# Mutating a nanobody against an HPr domain-containing protein

Target, an HPr domain-containing protein: MEPLPSTMFVKQETVCRRIVVVNMENGLHLVPCSRIAQTASKFECAIQITKDDNTVDAKNIFDLMTLNAVNGASLTIQAKGDGAEQLVAALVNLFDTNFAEE

Starting nanobody, numbered sequentially along the chain: QVQLQESGGGLVQAGGSLRLSCAASGSTSLIQIMGWYRQAPGKEREFVAGIFRDGTTYYADSVKGRFTISRDNDTVYLQMNSLKPEDTAVYYCAAIAAISANSPRHQLYWGQGTQVTVSS

In silico complex, binder last:
Amino acid sequence: MEPLPSTMFVKQETVCRRIVVVNMENGLHLVPCSRIAQTASKFECAIQITKDDNTVDAKNIFDLMTLNAVNGASLTIQAKGDGAEQLVAALVNLFDTNFAEE
Amino acid sequence: QVQLQESGGGLVQAGGSLRLSCAASGSTSLIQIMGWYRQAPGKEREFVAGIFRDGTTYYADSVKGRFTISRDNDTVYLQMNSLKPEDTAVYYCAAIAAISANSPRHQLYWGQGTQVTVSS
């Protein structure tokens, strides 16, 4: 088995994935979707949200609205690239606080 | 019912500017957000920019700093500066409107599209 050369470095794409649950009577309506898109747009990395088989770009407010995620829905948040962990953490925090105002 | 009418598309050289307009009519008091998508040949429709009733704005990363969305009553504008050939697409106005004044449920409306062509 040949050892890998120390000078041949291939940058690995960072992928971060978390599952969150919608805990709001009116579901993922305009206000929480707005907060998601605004937060995601602060980062350069790619970010998607999946409900069942429907995957949308989390920076796209209109696509987020099409998820039709009701109270109790499970969503998978996945980001790829530099800053992926920070972006996912920021979105998870929104869900964990039920999109409460500061 | 909401109807959307786009205008302002056309041909422009790279580095140039265009201003798109989208006039909403019908049950416009129920509209909560308006915005723009675009679709280039052979590609899927992609989000460009959106604006909420309260003035909050959102932009795709590819257009930040170059495009500005604004709203005057029931008309939304997209000011497109520093245009690039990759901005060539059909631009569609979109609106999200509540089903009724007291409902959190929404319906999505689309305009007919306006062509933007950026020559190099």

Every structure and effect described here was computed by a predictive model rather than measured.

## Trial 1: Y59N+A95I+I96L

Following Y59N+A95I+I96L, the nanobody was predicted to bind less tightly than the starting design, which remained the baseline. In CDR3, I96 had rested against target F62 and M65, and A95 had grazed F62, while Y59 in CDR2 had no lasting contact. The variant could not be placed reliably, leaving the cause unclear.

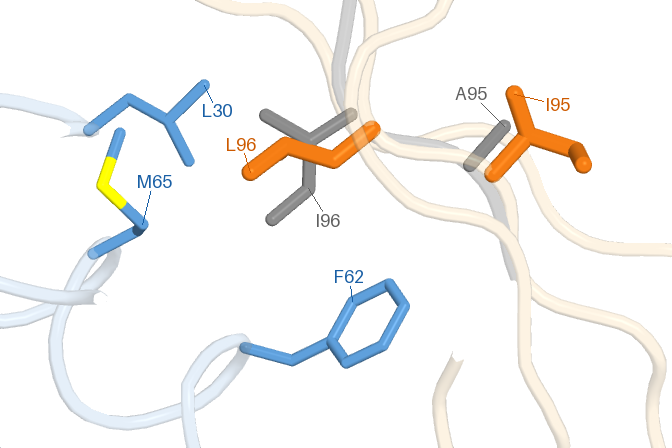
I96L and A95I, with old side chains in gray, new ones in orange, and target L30, F62 and M65 in blue. The close-ups each come from a single predicted structure, whose polar contacts are dashed; the text goes by what most predictions agree on, which may be fewer bonds.

## Trial 2: A94F+P104S+R105I

A94F+P104S+R105I was a probable impairment in the model and was dropped. Within CDR3, A94 had touched target F62, P104 had met target N26, and R105 had brushed target N68. A phenyl ring may crowd a space that suits alanine, but the variant's pose was too uncertain to tell.

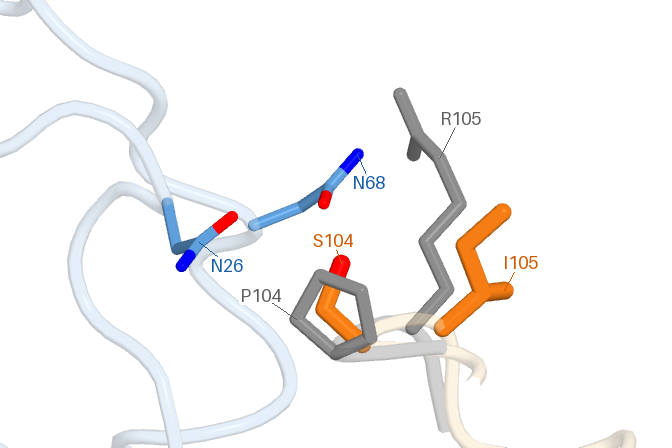
P104S and R105I overlaid on the earlier pose, near target N26 and N68.

## Trial 3: I33V

After I33V, the modelled complex was about equally stable, so the baseline stood. One carbon shorter, this CDR1 side chain kept its contact with target F62 and exchanged target I61 for L30. Trading one hydrophobic neighbour for another may have balanced out.

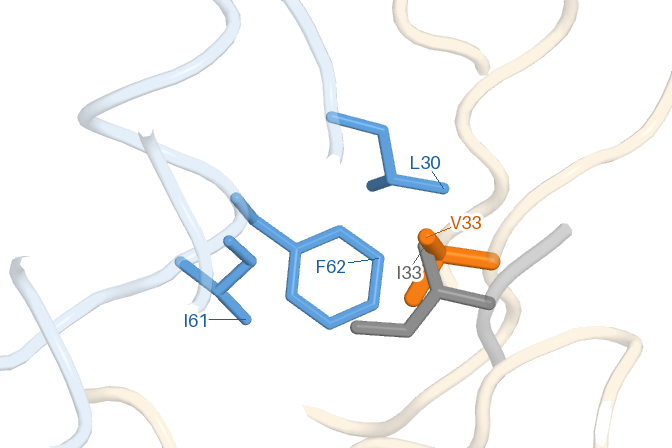
I33V beside target L30, I61 and F62.

## Trial 4: Y58T

The binder with Y58T was predicted to be a comparable hit and was not kept. In CDR2, tyrosine had lain against A37 and Q38 on a target helix, whereas threonine found no consistent partner. The pose shifted, and contact with target L30 passed from binder F52 to I96, so the interface seemed able to adjust to losing the ring.

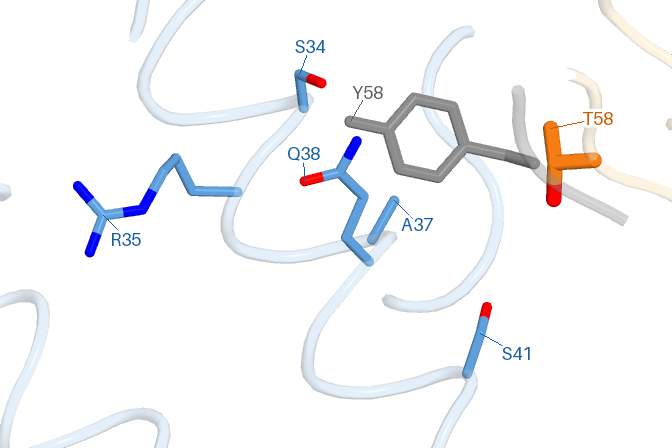
Y58T with target S34, A37, Q38 and S41.

## Trial 5: I33L

Modelling I33L suggested better binding, and it entered the baseline. Isoleucine had touched target I61 and F62; leucine retained only F62. However, the nanobody repositioned, bringing its P104 against target H29 and its R105 against target N26. The benefit may therefore have come from the new pose more than from the leucine's own contacts.

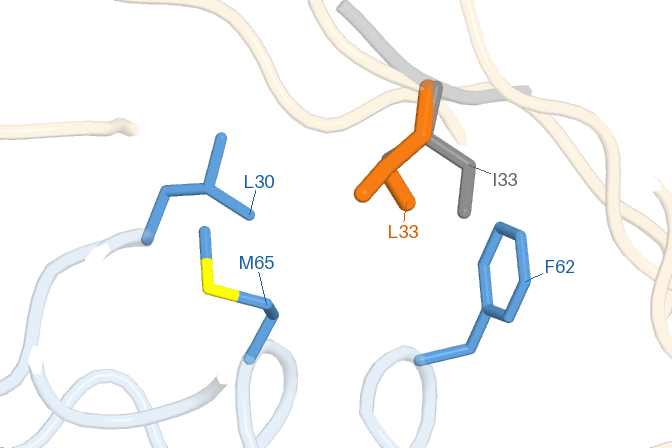
I33L near target L30, F62 and M65, with the old binder overlaid on the new pose.

## Trial 6: Y58K+H106N

Following Y58K+H106N, the nanobody was expected to bind about as tightly as the baseline, which was retained. Position 58 moved from target I61 to N60 and F62. In CDR3, N106 still touched target M65 but hydrogen-bonded to the target backbone at L30 instead of M65. Binder Y37 gained a bond to the backbone of target D63. These rearrangements brought no clear net benefit.

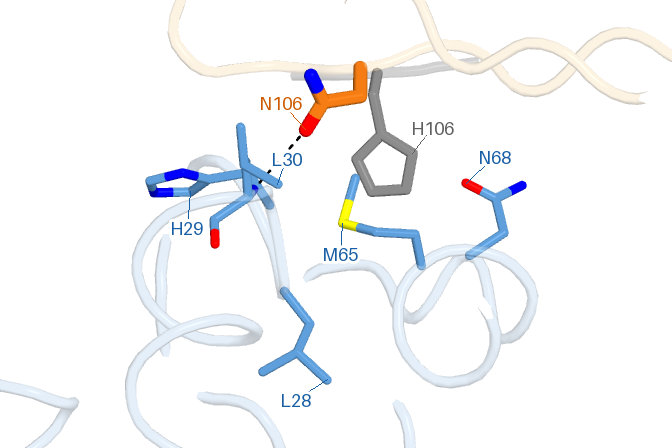
H106N among target H29, L30, M65 and N68.

## Trial 7: G50E+F52Y+I96W

G50E+F52Y+I96W was computed to be a severe impairment and was discarded. In CDR2, G50 had skimmed target F62 and F52 had contacted target I61, while I96 in CDR3 had met target M65. No dependable pose emerged. All three mutations added bulk, and one added charge, near a hydrophobic patch that may not have accommodated them.

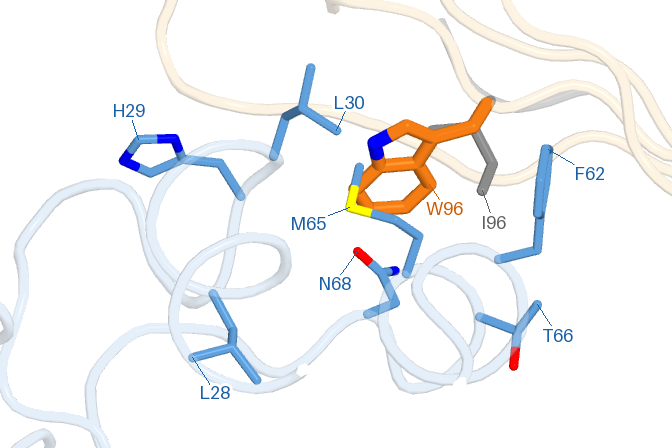
I96W overlaid on the earlier pose, near target L30, F62, M65 and T66.

## Trial 8: Y58F+P104R

With Y58F+P104R, the complex was predicted to be more stable, and both mutations were carried forward. Without its hydroxyl, the ring at 58 kept target I61 and added F62, plausibly suiting these nonpolar neighbours. R104 lay against target N26 and H29, as proline had. Neither mutation was tested alone, so the credit belonged to the pair.

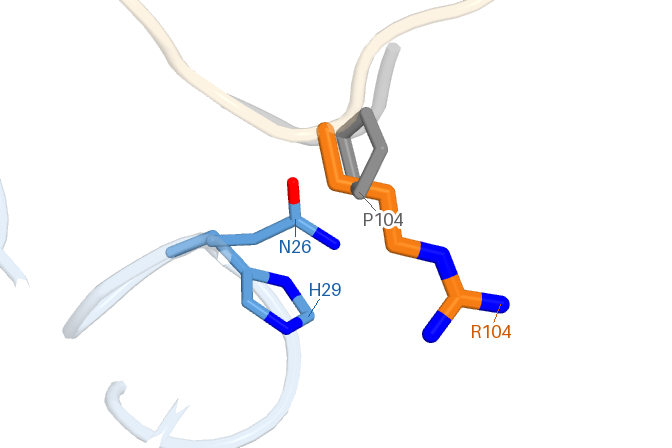
P104R beside target N26 and H29.

## Trial 9: F58I+R105Y

The binder with F58I+R105Y was a weaker predicted hit and was set aside. F58 had pressed against target I61 and F62, but isoleucine only grazed those residues and N60. Y105 kept arginine's contact with target N26 and added V70. That extra contact may have been too little to offset looser packing at 58.

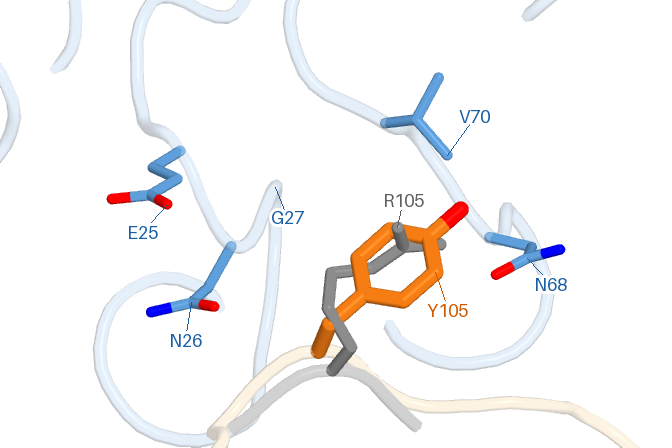
R105Y with target N26, N68 and V70.

## Trial 10: I96V+H106T+Q107K

Modelling I96V+H106T+Q107K suggested much poorer binding, so the baseline held. V96 kept target F62 but lost M65. T106 scarcely reached M65 and lacked histidine's hydrogen bond to its backbone. Position 107 had no regular partner before or after. Loosening two holds on the same target methionine was a plausible cause.

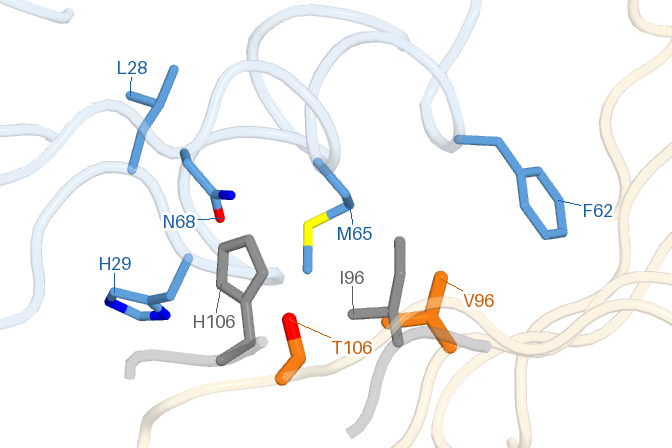
H106T and I96V near target F62, M65 and N68.

## Trial 11: I96F

Following I96F, the nanobody was predicted to bind more tightly and became the baseline. The larger ring preserved contacts with target F62 and M65 and extended to T66, and this wider coverage of the helix may explain the gain. Nearby, target F62 gained binder F52 as a partner while losing Y37 and A94, and binder F58 exchanged target I61 for N60.

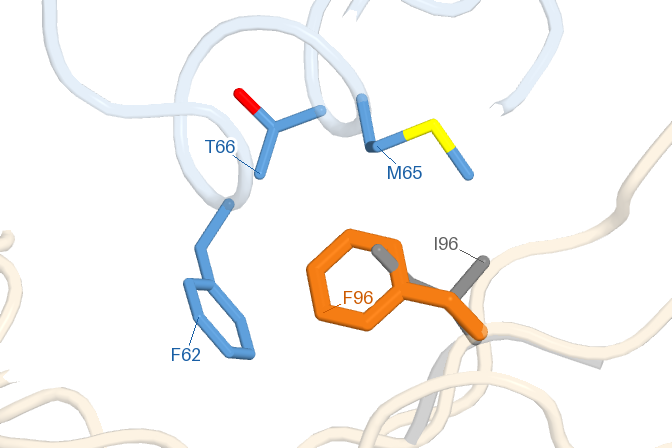
I96F against target F62, M65 and T66.

## Trial 12: G50W+R104Y+H106M

G50W+R104Y+H106M amounted to a large predicted impairment and was not adopted. G50 had been just within reach of target F62, R104 had touched target N26 and H29, and H106 had bonded to the backbone of target M65. The variant had no trustworthy placement. Tryptophan may have been too large, and methionine could not replace histidine's polar groups.

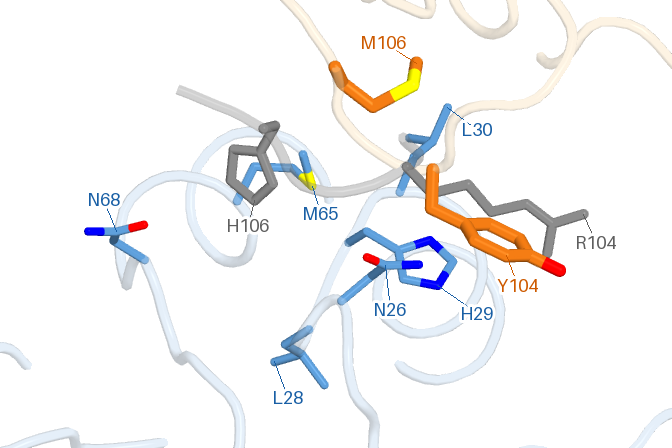
H106M and R104Y near target N26, H29 and M65.

## Trial 13: F58P+S103R+R105Q

After F58P+S103R+R105Q, the modelled complex was far less stable, and the baseline stayed. F58 had sat against target N60 and F62, whereas S103 and R105 had only brushed target N26, with R105 also near V70. Proline removed an aromatic surface and may have distorted the backbone, although no reliable pose was available to show this.

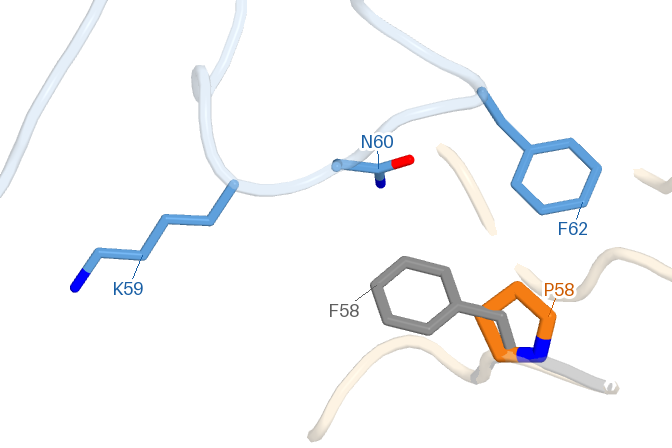
F58P overlaid on the earlier pose, beside target K59, N60 and F62.

## Trial 14: F52L+F96V+H106L

The binder with F52L+F96V+H106L was predicted to be a stronger hit and replaced the baseline. Position 52 left target I61 and F62 for L30, while V96 covered target F62, M65 and T66, as phenylalanine had. L106 still touched target M65, losing histidine's hydrogen bond but forming one from its own backbone to target N68.

The pose also moved. Binder Q32 switched from target L30 to M65, binder L33 gained target I61, binder Y37 bonded to target N60, and binder F58 left target N60 and F62. Valine at 96 had been part of a large loss in trial 10, so its value probably depended on its neighbours.

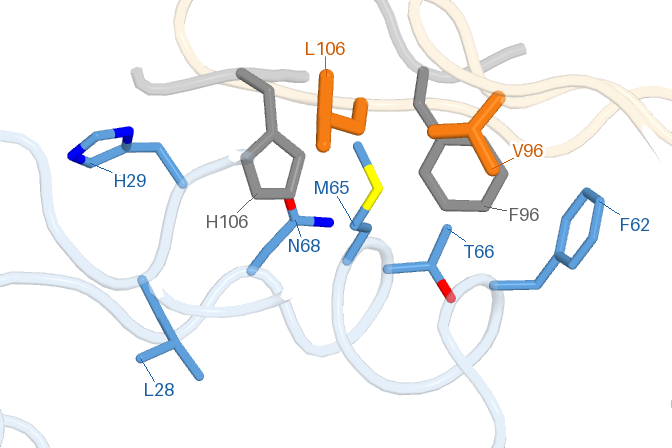
F96V and H106L with target F62, M65, T66 and N68.

## Trial 15: Q32I+F58K+R104G

Calculations on Q32I+F58K+R104G suggested much poorer binding, and the set was dropped. Q32 had touched target M65, F58 had covered target S34, A37 and I61, and R104 had hydrogen-bonded to target N26. The new arrangement was unresolved. Lysine at 58 had been tolerated in trial 6, in a different setting, so it could not simply be blamed.

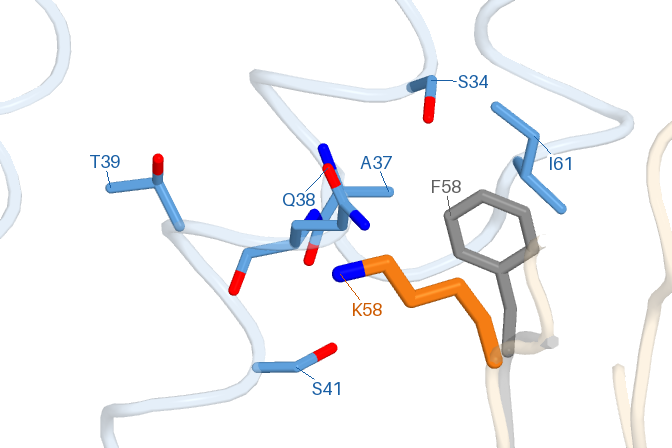
F58K overlaid on the earlier pose, near target S34, A37, Q38 and I61.

## Trial 16: G50R

Following G50R, the nanobody was expected to bind far less tightly, so glycine stayed. G50 had lightly touched target F62, and the arginine variant could not be positioned with confidence. This single mutation echoed the large losses in sets containing glutamate or tryptophan here. Since the three differ in charge but all add bulk, lack of room was the likeliest explanation.

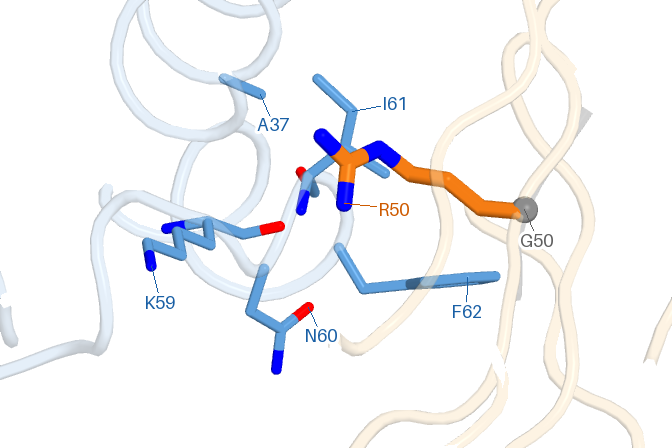
G50R overlaid on the earlier pose, beside target N60, I61 and F62.

## Trial 17: L33I+F58R+L106N

L33I+F58R+L106N registered as a major impairment in the model and was discarded. L33 had contacted target I61, F62 and M65, F58 had lain over target S34, A37 and I61, and L106 had engaged target M65 and N68. Making two hydrophobic positions polar may have undermined packing, but the variant's contacts could not be established.

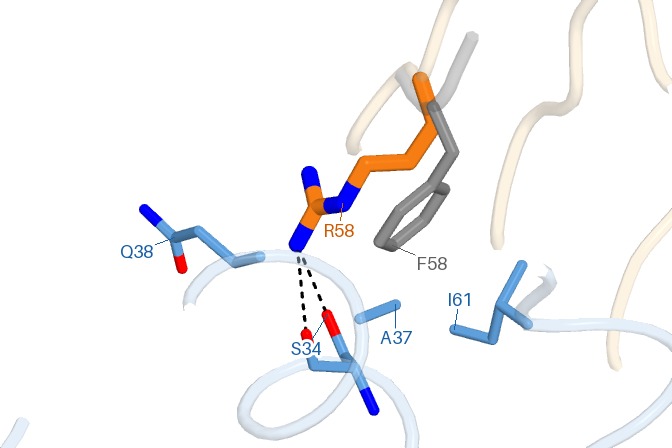
F58R with target S34, A37, Q38 and I61.

## Trial 18: L33V+A98P+R105E

With L33V+A98P+R105E, the complex was computed to be more stable, and all three joined the baseline. V33 touched target I61, F62 and M65, just as leucine had. Position 98 still lacked a steady partner, position 105 still only grazed target N68, and binder F47 lost target I61. The contacts did not explain the gain; a stiffer CDR3 or its altered charge may have contributed.

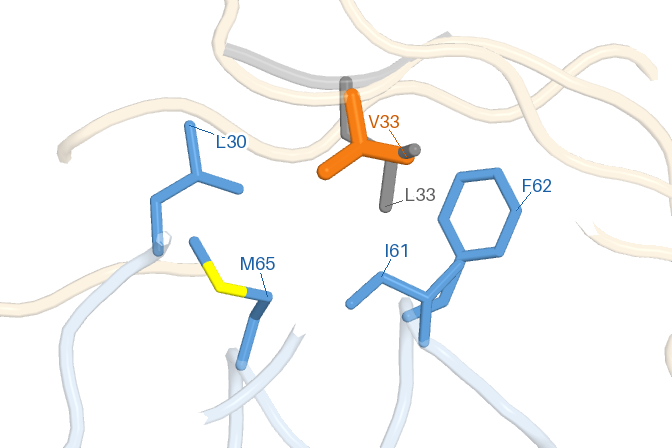
L33V among target L30, I61, F62 and M65.

## Trial 19: V33I+F58Y+A94V

The binder with V33I+F58Y+A94V was a far weaker predicted hit, leaving the baseline unchanged. I33 added target L30 to valine's contacts, Y58 kept the ring's packing and hydrogen-bonded to target S34, and V94 stayed against target F62. Target T66 passed from binder V96 to L108. These contacts offered no clear reason for the loss, although three larger side chains may have overfilled a snug interface.

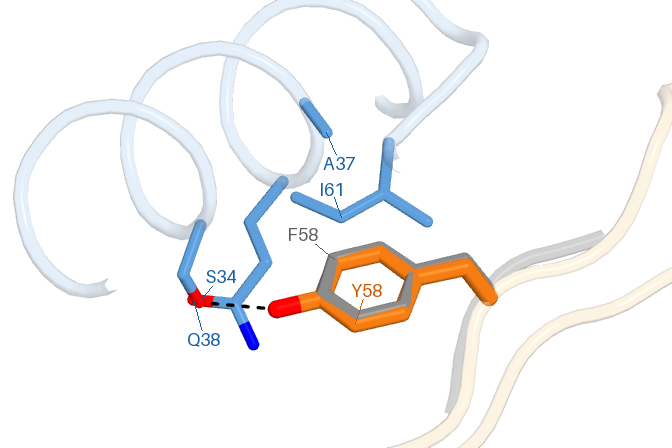
F58Y beside target S34, A37, Q38 and I61.

## What this target wants from a binder

The best design came from trial 18 and was predicted to bind far better than the start. It carried I33V+F52L+Y58F+I96V+A98P+P104R+R105E+H106L.

Final sequence: QVQLQESGGGLVQAGGSLRLSCAASGSTSLIQVMGWYRQAPGKEREFVAGILRDGTTFYADSVKGRFTISRDNDTVYLQMNSLKPEDTAVYYCAAVAPISANSRELQLYWGQGTQVTVSS

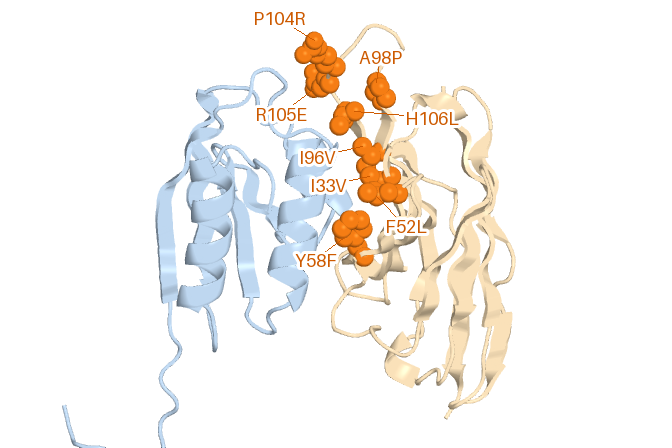
The final complex, with the target in pale blue, the binder in pale orange and side chains that differ from the start as orange spheres.

The predictions favored a closely fitted hydrophobic surface around the target's helical I61, F62 and M65. Target F62 was central, surrounded by binder V33, Y37, F47, A94, V96 and L108. Binder Q32, V33, V96 and L106 covered target M65, and binder L52 met target L30. Leucine or valine suited position 33, and phenylalanine or valine suited 96, depending on their neighbours. Position 58 was tolerant early on, but later designs fared best with phenylalanine, which ended against target S34, A37, Q38 and I61.

Polar contacts bordered this patch. Binder Y37 hydrogen-bonded to target N60 and D63, R104 to target N26, the L106 backbone to target N68, and K64 to the backbone of target S41. Binder D61 formed a salt bridge with target K59. None of these was tested in isolation.

The predictions argued most clearly against a large side chain in place of binder G50. With less certainty, because the mutations came in groups, they also disfavored enlarging A94, restoring isoleucine at 33 and loosening the hold on target M65. Overall, they favored side chains that fitted together over simply adding contacts.